Designing a minibinder against an SsgA family regulator

A proline sits on one strand of our target, offering its ring as a small nonpolar ledge in a site otherwise rich in arginine. The protein is an SsgA family sporulation and cell division regulator from Pseudonocardia sp. EV170527-09, and the sequence may be one domain of it.

Here is the target: MPPSPATPMPKTGDLMPTHGNRRSRVTGLLGSSRCDLAAHHLHPDGRTMPITVRMLWQPRDSAVVTTWFPELVQGPVWFLSVELLAAGCDAPAGLGDVSLIPHPHNPQRAELILVGDSGRACLSLPLPPLRRFLARVPGEHAPEARR

And here is our starting binder, 94 residues long: MKAKIEKLEKVFEAEDGKLAAFNLEASDDDKDYDNKVYVYKDENGDPAIINVFNEDGVAVISYDVEKDKLEYNEDDDFDVDIDELVDKIKELLQ

Every structure you meet here, and every gain, loss or tie, is a computational estimate, with nothing measured.

That proline is the target's Pro50, initially covered by the binder's Phe12, Ala21 and Tyr38. Nearby, binder residues 57 and 59 pair their backbone with a target strand. Mutations are always in the binder, and each design is compared with the best so far, which we call the template.

We begin with p.Ile49Tyr + p.Asp56Tyr + p.Glu74Gln, and predicted affinity goes down. In the template, Ile49 rests against the target's Glu71, Asp56 forms a salt bridge with its Arg132, and Glu74 lies along its Arg25. The variant cannot be placed reliably. Removing acids beside arginines may hurt, but so may the bulkier tyrosines.

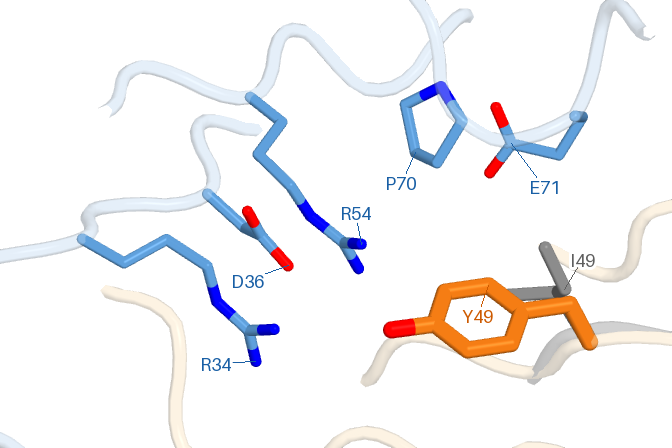
Here p.Ile49Tyr is overlaid on the template's pose near target Arg34, Arg54 and Glu71, with the old side chain gray, the new orange and the target blue. Each close-up shows one of several predicted models, with close polar atoms joined by dashes; the text counts only contacts that most of the models share.

Per the model, binding after p.Ala59Asp + p.Glu74His moves downward, again without a trustworthy pose. Ala59 lies against the target's Asp36 and hydrogen-bonds to it, backbone to backbone. An aspartate there would plausibly be repelled, though replacing Glu74 beside the target's Arg25 could also contribute.

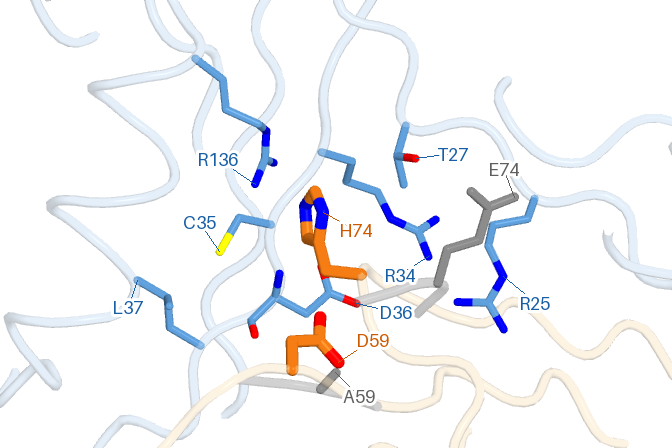
We see p.Ala59Asp + p.Glu74His overlaid on the template's pose, near target Asp36 and Arg25.

The double mutation p.Phe53Trp + p.Lys67Trp is predicted to weaken binding. Phe53 nestles against the target's Leu37, Ala38 and Thr52, whereas Lys67 has no lasting contact. With no dependable pose, we can only suspect that the larger ring crowds position 53.

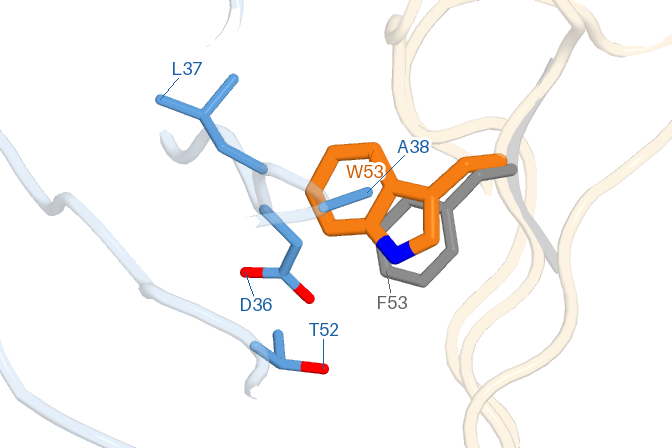
The overlay shows p.Phe53Trp on the template's pose, beside target Leu37, Ala38 and Thr52.

Predicted affinity for p.Asp56Asn + p.Tyr72Arg falls, and the binder's placement is uncertain. Asparagine gives up the charge that pairs with the target's Arg132. Arginine replaces a ring lying against the target's Arg23 and Arg25, bringing like charges together. Either could be responsible.

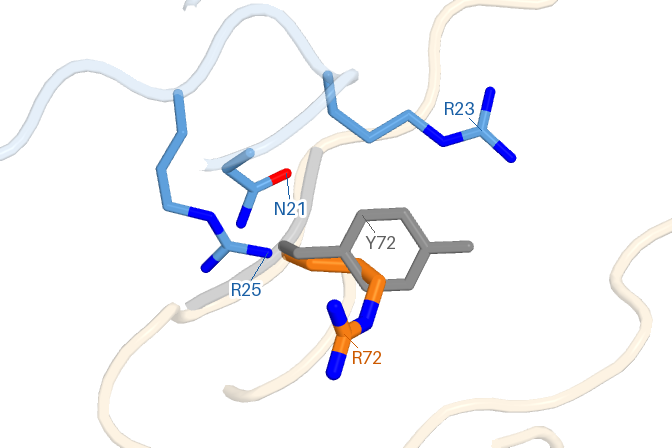
This is p.Tyr72Arg overlaid on the template's pose, near target Arg23 and Arg25.

With p.Tyr38Trp + p.Val58Glu + p.Asp79Trp, modelled binding moves upward, giving us a new template. Trp38 keeps the tyrosine's packing on the target's Ala38, Pro50 and Ile51, while losing its hydrogen bonds to Ala39 and His40. Glu58 still touches the target's Pro129 and adds a salt bridge to Arg132. Trp79, replacing an uninvolved aspartate, just grazes the target's Asp14. The new charge pair is an attractive explanation, but the binder also shifts, and no mutation is tested alone.

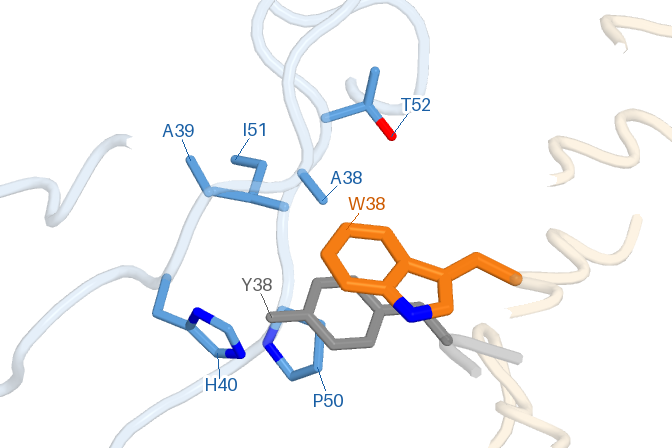
Here is p.Tyr38Trp among target Ala38, His40, Pro50 and Ile51.

The single mutation p.Tyr72Arg is predicted to weaken binding sharply, leaving no reliable pose. In this template, Tyr72 leans on the target's Met16 and shares a backbone hydrogen bond with Arg25. A positive charge probably sits badly beside that arginine-rich loop.

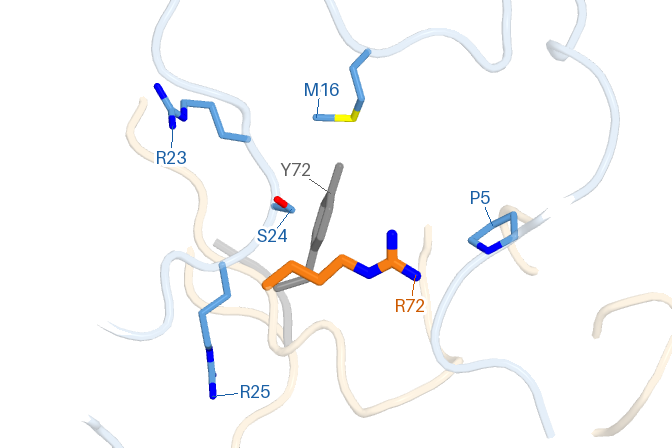
We see p.Tyr72Arg overlaid on the template's pose, near target Met16, Arg23 and Arg25.

Predicted affinity for p.Asn73Glu goes down. Asn73 lies against the target's Arg25, whereas the glutamate only brushes Arg136. The binder shifts, and its Leu70 and Tyr72 lose their packing on the target's Arg22 and Met16. Apparently an acid near arginines is no automatic gain.

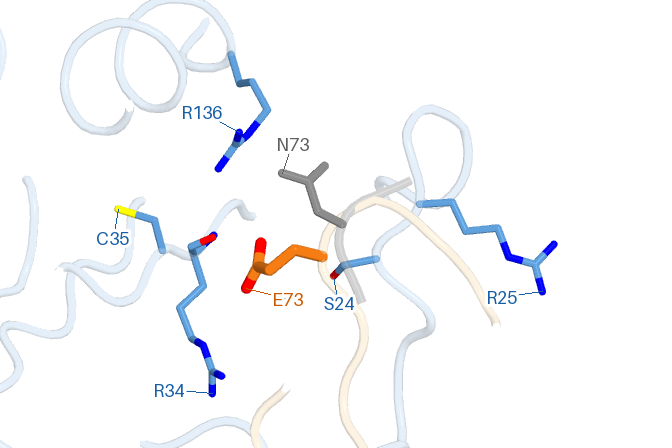
This view shows p.Asn73Glu with target Arg25, Arg34 and Arg136.

Per the model, binding after p.Leu19Ser hardly moves, so we keep the template. Serine gives up the leucine's contact with the target's Pro50. As the pose shifts, however, the binder's Tyr40 hydrogen-bonds to that proline's backbone and its Asn51 to the target's Glu71, perhaps offsetting losses here and around the target's Arg22.

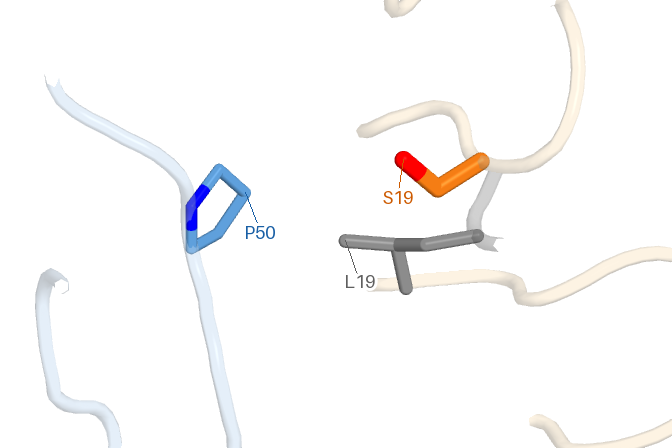
Here is p.Leu19Ser beside target Pro50.

The charge reversal p.Glu66Lys is predicted to strengthen binding, and we carry it forward. Neither side chain on this binder loop touches the target consistently, so the contacts do not explain the gain.

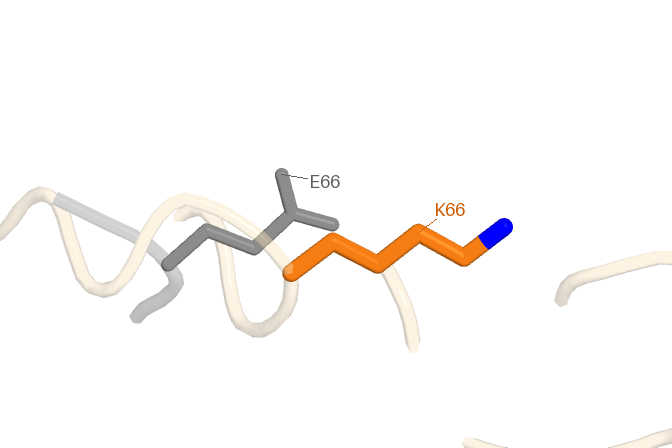
We see p.Glu66Lys, with no target residue close enough to draw.

Predicted affinity for p.Ala14Val + p.Gly57Ser + p.Glu74Leu drops steeply, with no credible pose. Ala14 merely skims the target's Met49, and Glu74 now has no steady partner. Gly57, though, makes a backbone hydrogen bond with the target's Ala38. A side chain might disturb that pairing, although we cannot separate the three mutations.

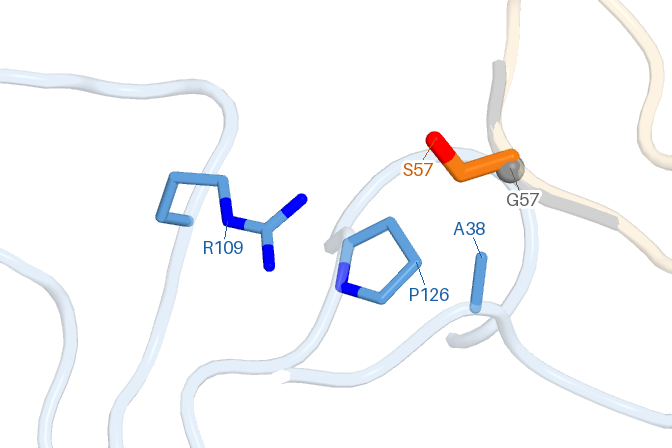
The overlay shows p.Gly57Ser on the template's pose, near target Ala38, Arg109 and Pro126.

After p.Glu58Met + p.Trp79Val, modelled binding moves far downward, and the placement is unreliable. Methionine cannot keep Glu58's salt bridge to the target's Arg132. Valine is much smaller than Trp79, which in this template spreads across the target's Asp14 through Pro17. Both losses could matter.

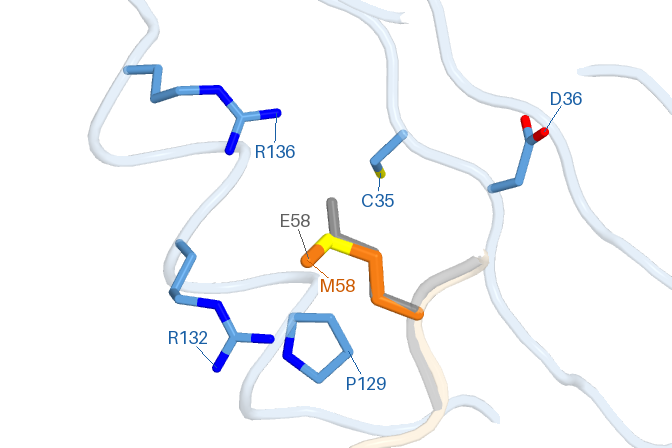
This is p.Glu58Met overlaid on the template's pose, near target Pro129, Arg132 and Arg136.

The pair p.Leu19Phe + p.Tyr40Asn is predicted to strengthen binding greatly, and becomes our template. Phe19 meets the target's Pro50, as leucine did, and Asn40 preserves the tyrosine's packing and hydrogen bond with the target's Glu71. Meanwhile the binder's Phe12 leaves Pro50, and its Asn51 lets go of the target's Thr52. Aromatic rings often stack well on proline, but these contacts hardly account for so large a gain.

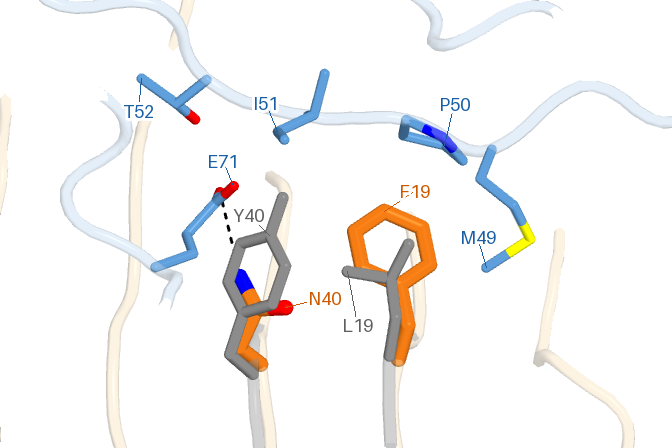
Here is p.Leu19Phe + p.Tyr40Asn around target Met49, Pro50 and Glu71.

Predicted affinity for p.Asn40Phe + p.Tyr72Leu goes up, and we keep both. Phe40 loses the hydrogen bond to the target's Glu71 but still lies against it, and now reaches Pro50. Leu72 gives up the tyrosine's packing on the target's Met16 and Pro17, only grazing Ser24. The pose shifts, bringing the binder's Asn51 back to the target's Thr52 and its Glu74 onto Thr27. Covering the proline may help; evidently position 72 need not be aromatic.

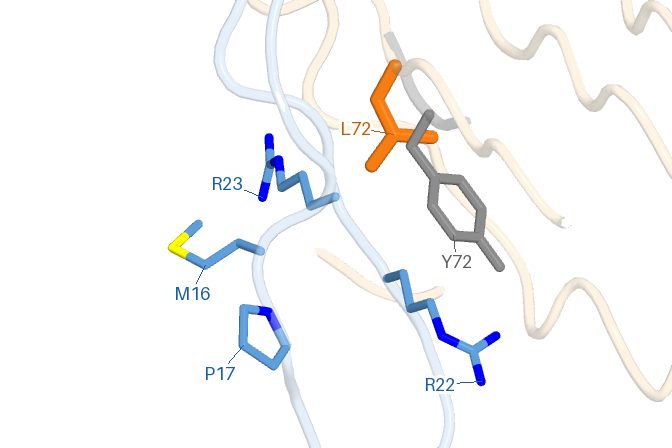
We see p.Tyr72Leu near target Met16, Pro17, Arg22 and Arg23.

Per the model, binding after p.Asp56Glu stays about level, and the template stands. The longer acid keeps the salt bridge to the target's Arg132 but loses packing on Pro128 and Pro129, while the binder's Glu74 leaves the target's Thr27. Charge seems to count for more here than exact fit.

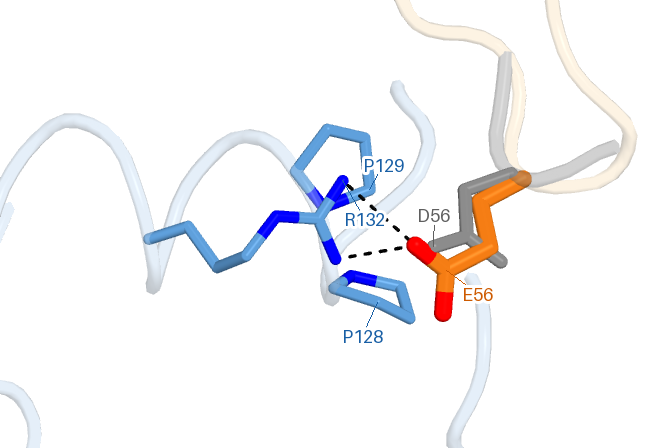
This view shows p.Asp56Glu with target Pro128, Pro129 and Arg132.

The combination p.Glu58Val + p.Glu71Thr is predicted to weaken binding greatly. Valine still touches the target's Pro129 but cannot pair with Arg132. The binder's Glu71 forms salt bridges to the target's Arg34 and Arg54, whereas threonine scarcely reaches Arg34, and the pose shifts. Lost charge pairing is the likely cause, though we cannot divide it between the positions.

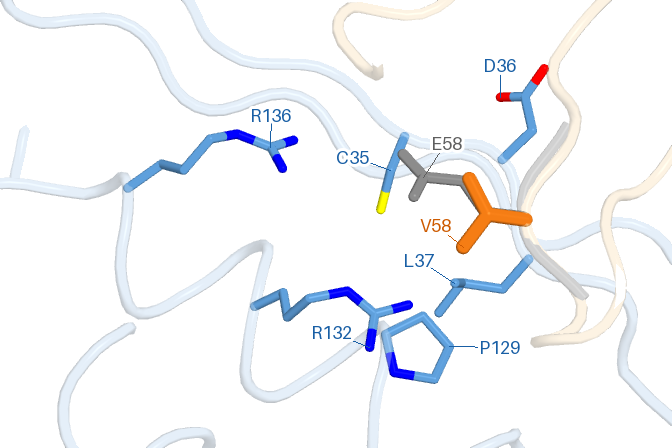
Here is p.Glu58Val near target Pro129, Arg132 and Arg136.

Our best design therefore carries p.Leu19Phe + p.Tyr38Trp + p.Tyr40Phe + p.Val58Glu + p.Glu66Lys + p.Tyr72Leu + p.Asp79Trp. It has a confidently modelled interface and is predicted to bind far better than the starting binder.

Its sequence is: MKAKIEKLEKVFEAEDGKFAAFNLEASDDDKDYDNKVWVFKDENGDPAIINVFNEDGEAVISYDVKKDKLELNEDDDFWVDIDELVDKIKELLQ

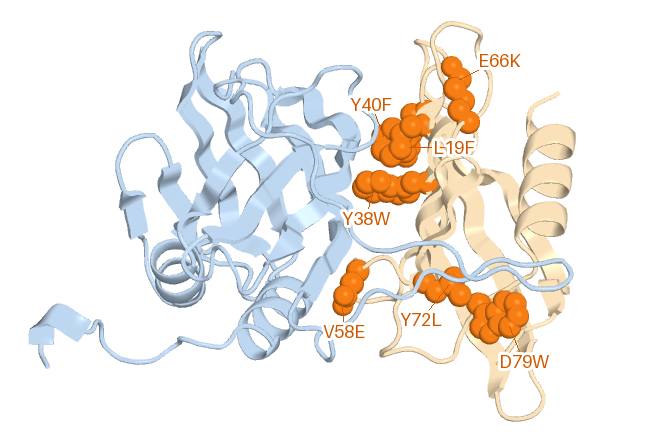
The whole complex shows the target in pale blue, the binder in pale orange and the side chains changed from the start as orange spheres.

So what does this target want? The predictions favor aromatic side chains at binder positions 19, 38 and 40 around the target's Pro50, with phenylalanine at 53 against its Leu37 and Ala38. They favor keeping the binder's small Gly57 and Ala59 where the backbones pair. And they favor well-placed acids: binder positions 56, either aspartate or glutamate, and 58 facing the target's Arg132, and position 71 facing its Arg34 and Arg54. The binder's Asp68 and Asp75 also pair with target arginines, though neither is tested, and Lys66 helps for reasons we cannot see.

The clearest things to avoid, by these predictions, are arginine at binder position 72 and glutamate at 73. More tentatively, since those mutations come in groups, avoid neutralizing the paired acids or enlarging binder residues 53, 57 and 59.